# Fitting a nanobody to a carrier domain

The nanobody covers a mostly helical surface of a carrier domain-containing protein from Actinomycetes, where methionine, leucine, valine and phenylalanine lie among polar and charged residues. All structures here are models, so every effect on binding is a prediction rather than a measurement.

Target sequence: MNTGSEETVQRRIREFLEDRIKTNIVVDKDLFASGLVNSMFAMELVVHLEQEFGIAIVGGDLKLDNFRTVERMTSLVCRLRDAPVTDHD

Starting nanobody: QVQLVESGGGMVQPGGSLRLSCAASGFTISSYDMSWVRRAPGKGPEWVSTIDGKDGSTSYADSVKGRFTISRDNAKNTLYLQMNSLKPEDTALYYCTALEPYDGSSYYNNKMYWGQGTQVTVSS

A model of the two together, with the target as the first chain:
């Protein structure tokens, strides 16, 4: 399956989290419910994703549901990389 | 409705000080994790500081430790960032952010808010 852009995005997100949390991350595991990520780290995570992937996460995209798993963050990043940078209410 | 309005930015010489304010409406800041984030020209965003909503504990990026102090006035529903010993590399658009803490419940629509930012320029 050729999803290189998405696969690359997912790998980079997973590696960042594994480096910070010091454990292997299953890409569909809920990071908040499991206690691997807390709300203070969530804001650092938002900033990291914007910087790493050159995107803006604004408006309705700023909700914890988008960051609860590596898969969800990957979907968010891929969607935002394909869209113009605008206010997303 | 929820609003975060930053103010207090401006131009200052290296070594100077500024105090940023973030007036919040539509929610109680002591119930949220409040942060400052900055975007420097030509750079991506950088987390600066956070104050924990529950216990008021603070954290800072290494680049600002000892120079910046995050605080809040719950009676005014206002977040502050005292910036001392300012350097040219502190030049950025500074944003106030709010995050509803995850409390172990099943709801995943916890809200995150950003203000519009206030510009800080440090140059001689």

Numbering runs sequentially along each chain and follows no antibody scheme. Every swap is made in the binder, starting from the incumbent, the best design so far.

## CDR3 and CDR1

What does Asn110→Gln do in CDR3? It is expected to reduce affinity. The amide gains one carbon of reach, but neither this mutant nor the starting design docks reliably, so contacts offer no explanation.

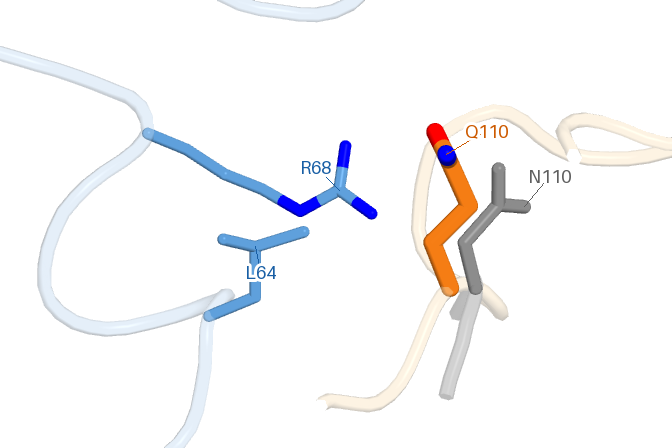
Overlay of Asn110→Gln, with the old side chain gray, the new one orange, and target Leu64 and Arg68 blue. The close-ups each come from a single predicted structure, whose polar contacts are dashed; the text goes by what most predictions agree on, which may be fewer bonds.

How do Asp33→Leu in CDR1 and Ala98→Tyr in CDR3 fare together? Computed binding goes down. One swap removes a charge and the other adds a ring, but their effects cannot be separated, and the binder's placement stays uncertain.

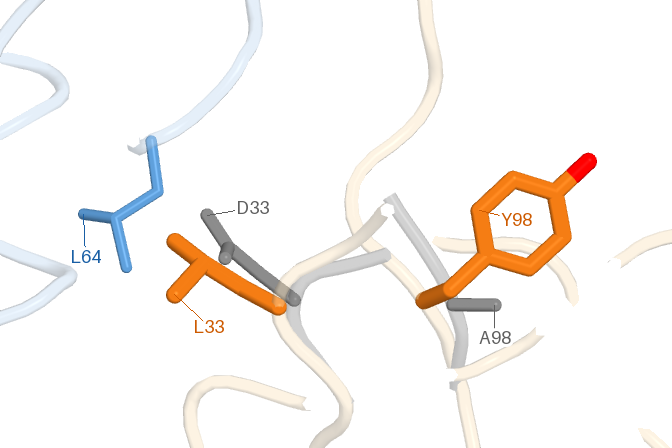
Overlay of Asp33→Leu and Ala98→Tyr, with target Leu64.

What about Tyr108→Phe in CDR3? The predicted effect is negative. Only a hydroxyl is removed, and there is no dependable model of the complex to show why that matters.

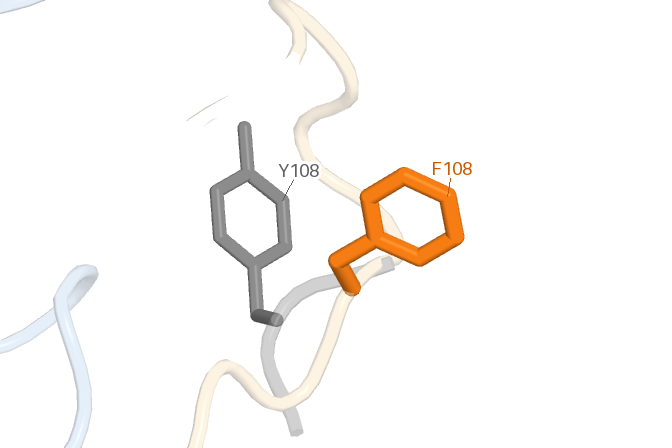
Overlay of Tyr108→Phe, with no target residue close enough to draw.

What if Tyr108→Trp comes with Ser35→Ile in CDR1? The result is a predicted loss. Both side chains grow larger and more hydrophobic, yet no clear binding arrangement emerges. The starting design remains the incumbent.

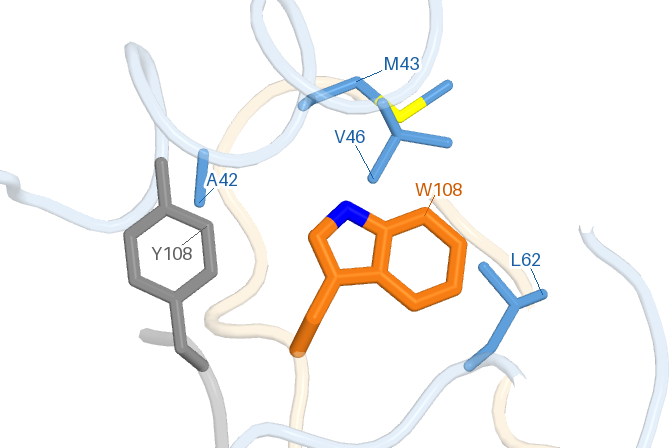
Overlay of Tyr108→Trp, with target Ala42, Met43, Val46 and Leu62.

What follows from Asn109→Asp in CDR3? Computed binding goes up, and this mutant becomes the incumbent. The binder now settles into a defined position, although Asp109 has no consistent partner on the target. Its negative charge may act indirectly, perhaps through loop shape or a loose attraction to target Lys63.

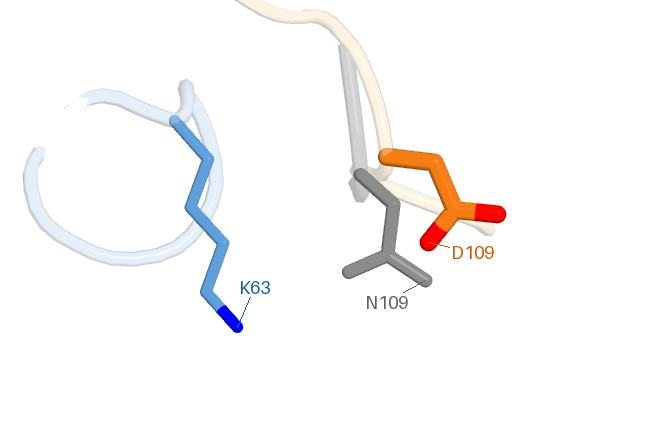
Asn109→Asp, with target Lys63.

## Around target Leu62, Leu64 and Met40

How does Met112→Asp in CDR3 fare? It brings a large predicted loss. Binder Met112 lies against target Met43, Val46, Leu62, Leu64 and Phe67, and its backbone hydrogen-bonds to that of Leu62. With aspartate the binder cannot be placed reliably, probably because burying a charge among these oily side chains is costly.

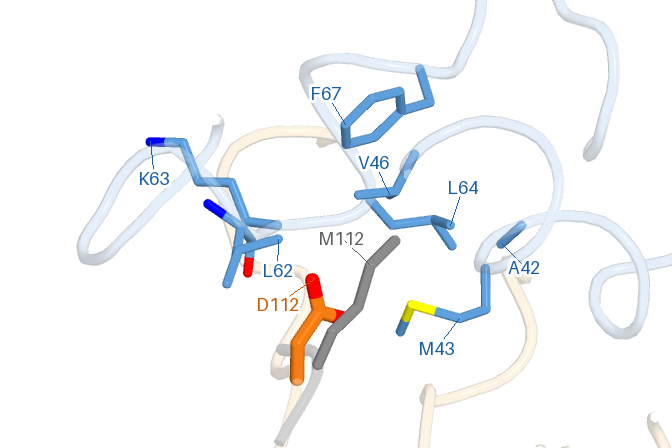
Overlay of Met112→Asp, with target residues including Met43, Val46, Leu62 and Phe67.

What does Asn110→Gln do with Asp109 in place? Computed binding falls sharply. Binder Asn110 rests against target Leu64 and shares a backbone hydrogen bond with it, whereas the mutant has no settled position. Glutamine offers the same backbone groups, so its longer side chain may disturb the local fit.

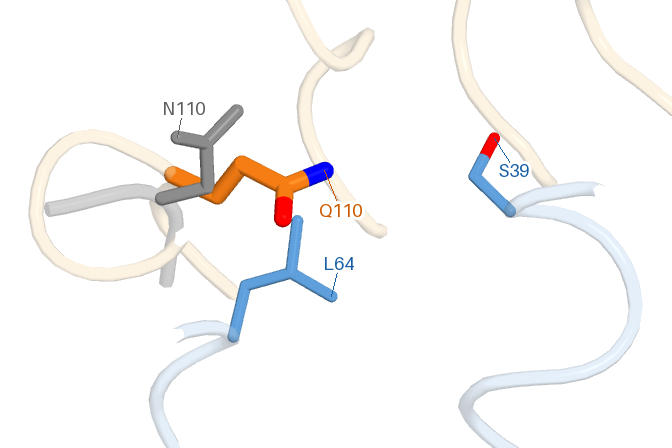
Overlay of Asn110→Gln, with target Ser39 and Leu64.

And Thr50→Val in CDR2? It is expected to reduce affinity greatly. Binder Thr50 touches target Met40. Valine is similar in size and might seem a good partner for methionine, yet docking becomes uncertain, which that contact does not explain.

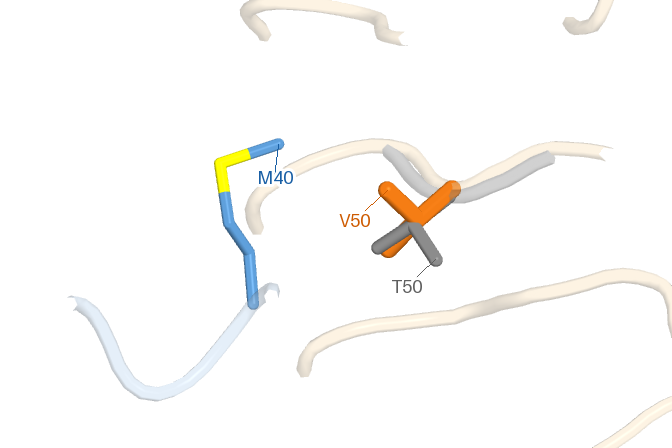
Overlay of Thr50→Val, with target Met40.

What happens when Thr50→Ser joins Tyr102→Glu in CDR3? The predicted effect is strongly negative. In the incumbent, Thr50 meets target Met40 and Tyr102 lies against target Phe32, Ala33 and Leu64, while the mutant yields no trustworthy complex. A carboxylate seems a poor substitute for a ring on that nonpolar patch, though serine's missing methyl group may also matter.

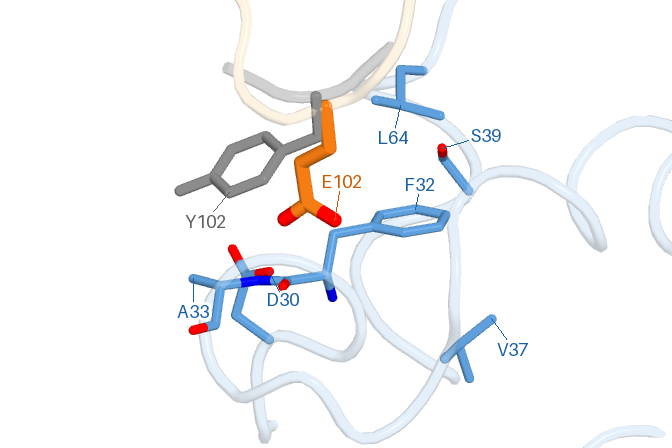
Overlay of Tyr102→Glu, with target residues including Phe32, Ala33 and Leu64.

What about Lys111→Glu with Met112→Ile, both in CDR3? The pair is expected to enhance affinity and is carried forward. Binder residue 111 only grazes target Leu62, before and after its charge reverses. Ile112 keeps the backbone bond to target Leu62 and still touches Leu62 and Met43, but no longer Val46, Leu64 or Phe67.

Elsewhere, binder Val37 reaches target Met43, binder Asp33 leaves target Met40, and binder Tyr108 leaves target Phe32 and Leu64. Isoleucine preserves the hydrophobic character that aspartate lacks, but the contacts do not clearly explain the gain, and neither swap can take sole credit.

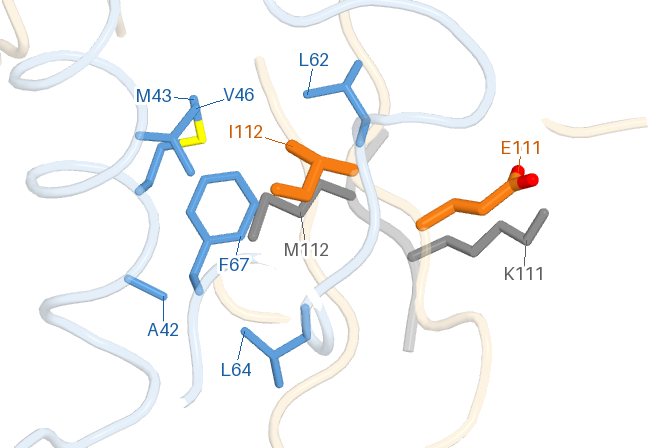
Met112→Ile and Lys111→Glu, with target residues including Met43, Val46 and Leu62.

How does Asn110→Gly turn out? Computed binding drops steeply. The backbone bond to target Leu64 survives, binder Tyr102 gains a hydrogen bond to target Arg68, and binder Tyr108 returns to target Leu64. These contacts do not account for the loss. Asparagine may support a loop shape that neither flexible glycine nor longer glutamine maintains.

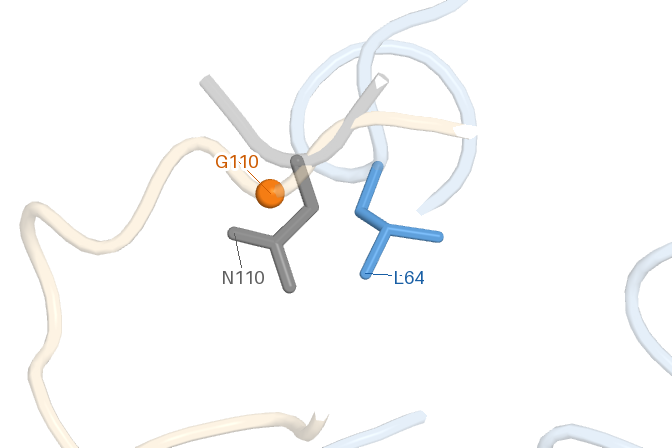
Asn110→Gly, with target Leu64.

What comes of combining Asp33→Arg and Asn110→Asp? A large predicted loss follows. In the incumbent, Asp33 touches and hydrogen-bonds to target Ser39, and Asn110 pairs with the backbone of target Leu64. With the charge altered at both sites, the binder no longer docks convincingly, and either swap could be responsible.

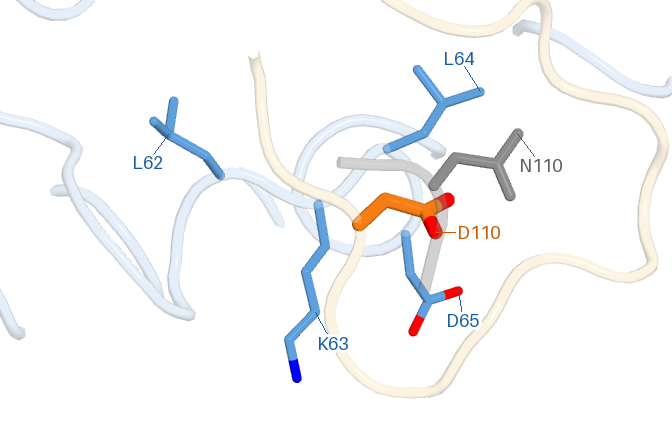
Overlay of Asn110→Asp, with target Leu62, Lys63, Leu64 and Asp65.

## The target's Ser39–Met43 stretch and its surroundings

What do Thr50→Ala in CDR2 and Thr97→Ala in CDR3 do together? Computed binding goes down. Binder Ala50 still meets target Met40, but Ala97 only brushes target Met43, on which the threonine rests in the incumbent. Binder Val37 loses Met43 too. New contacts from binder Asp33, Leu99 and Glu111 to target Met40, Ser39 and Lys63, respectively, do not compensate. Thinner packing around Met43 is a plausible cause, though the swaps are not separated.

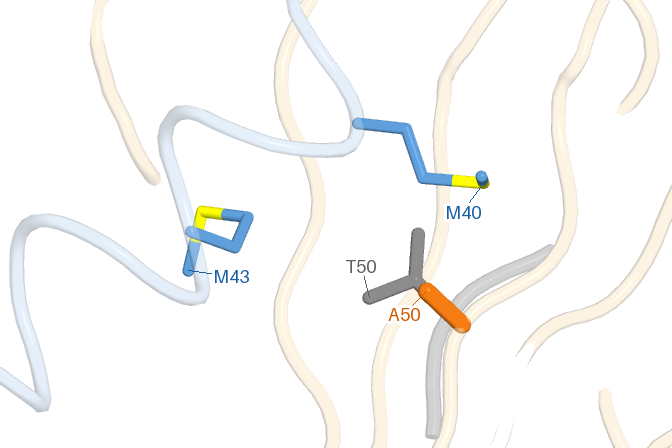
Thr50→Ala, with target Met40 and Met43.

What is the effect of Asn110→Pro? It is expected to reduce affinity substantially. Proline touches target Leu64 but loses the backbone bond to it, plausibly because it has no amide hydrogen to donate. Binder Ile112 also loses its backbone bond to target Leu62, and binder Val37 parts from target Met43. A new backbone bond from binder Tyr102 to target Ser39 and contact between binder Tyr108 and target Leu64 do not offset this.

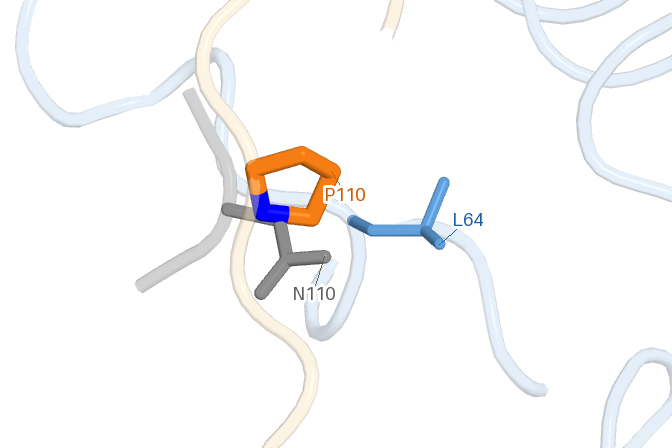
Asn110→Pro, with target Leu64.

How about Thr97→Trp? The predicted loss is large. Binder Thr97 sits against target Met43, and with tryptophan no reliable complex forms in the model. The double ring is probably too big for the space.

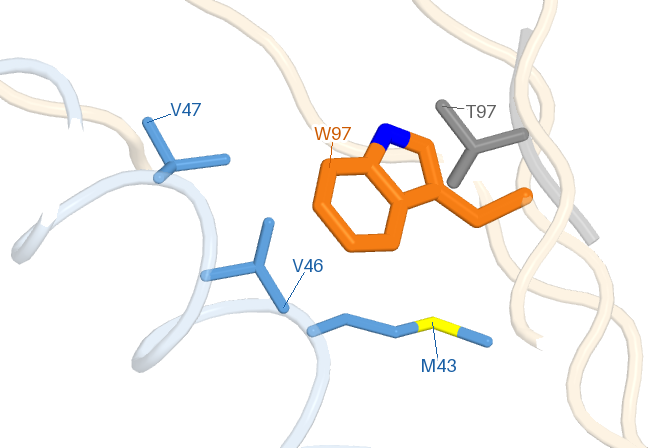
Overlay of Thr97→Trp, with target Met43, Val46 and Val47.

Where does Pro101→Ser in CDR3 lead? It gives a predicted gain and a new incumbent. Serine, like proline, only skims target Ser39. However, binder Asp33 regains target Met40, and the backbones of binder Tyr102 and framework Pro45 form hydrogen bonds to target Ser39 and Gln51, respectively. Binder Ile112 gives up target Met43. Removing proline's constraint may let the loop and its neighbors settle differently.

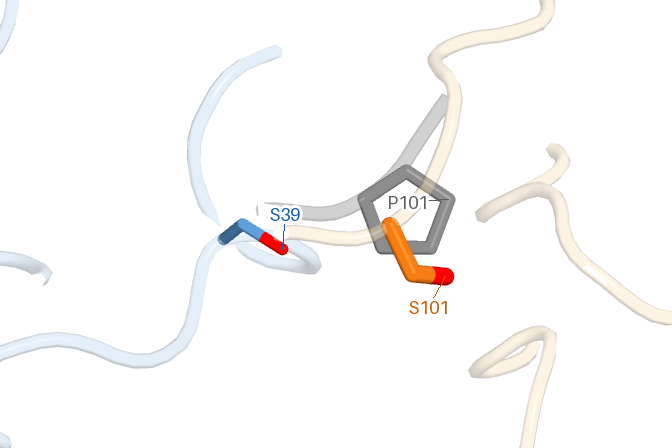
Pro101→Ser, with target Ser39.

What happens with Ser101→His and Glu111→Tyr? The predicted effect is positive, and both swaps are kept. Binder His101 turns a glancing contact with target Ser39 into a hydrogen bond. Binder Glu111 by now touches target Lys63, and tyrosine covers both that lysine and target Gly60. Histidine's longer reach and tyrosine's broad ring may each help, but their shares are unknown.

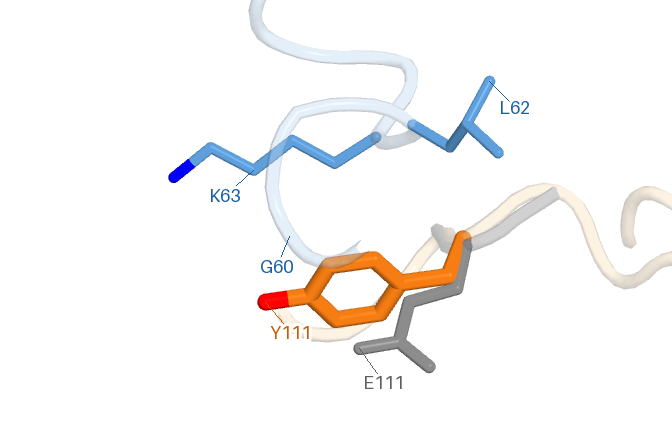
Glu111→Tyr, with target Gly60, Leu62 and Lys63.

## The whole interface

The best design carries Pro101→His, Asn109→Asp, Lys111→Tyr and Met112→Ile, all in CDR3. Its computed binding is far better than that of the start, and its interface is modeled with confidence.

Final nanobody: QVQLVESGGGMVQPGGSLRLSCAASGFTISSYDMSWVRRAPGKGPEWVSTIDGKDGSTSYADSVKGRFTISRDNAKNTLYLQMNSLKPEDTALYYCTALEHYDGSSYYDNYIYWGQGTQVTVSS

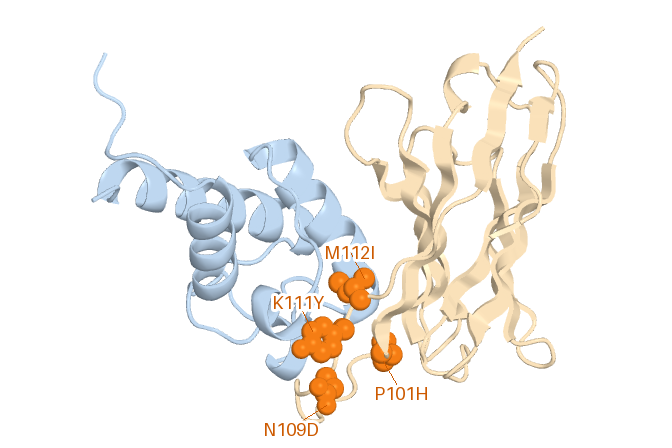
The final complex, with the target pale blue, the binder pale orange, and side chains that differ from the start as orange spheres.

What does this target want from a binder? The predictions favor close packing around its exposed methionines. Binder Ser35, Thr97 and framework Val37 and Trp114 surround target Met43, while binder Asp33, Thr50 and Asp52 cover target Met40. Framework Pro45 and Trp47 extend the contact to target Val47. Polar partners suit the adjoining edge, where binder Asp33 and His101 hydrogen-bond to target Ser39, and binder Asp52 to target Asn38.

In CDR3, the models favor Asn110 and a hydrophobic residue at 112, whose backbones pair with target Leu64 and Leu62, along with aspartate at 109. Aromatic rings flank this pairing: binder Tyr102 and Tyr107 lie on target Phe32 and Leu64, and binder Tyr111 on target Gly60 and Lys63.

The predictions argue against replacing binder Asn110 or Thr50, putting aspartate at 112, or adding a bulky ring at 97. Glutamate at 102 and replacements for Asp33 also look unfavorable, though that evidence comes only from paired swaps.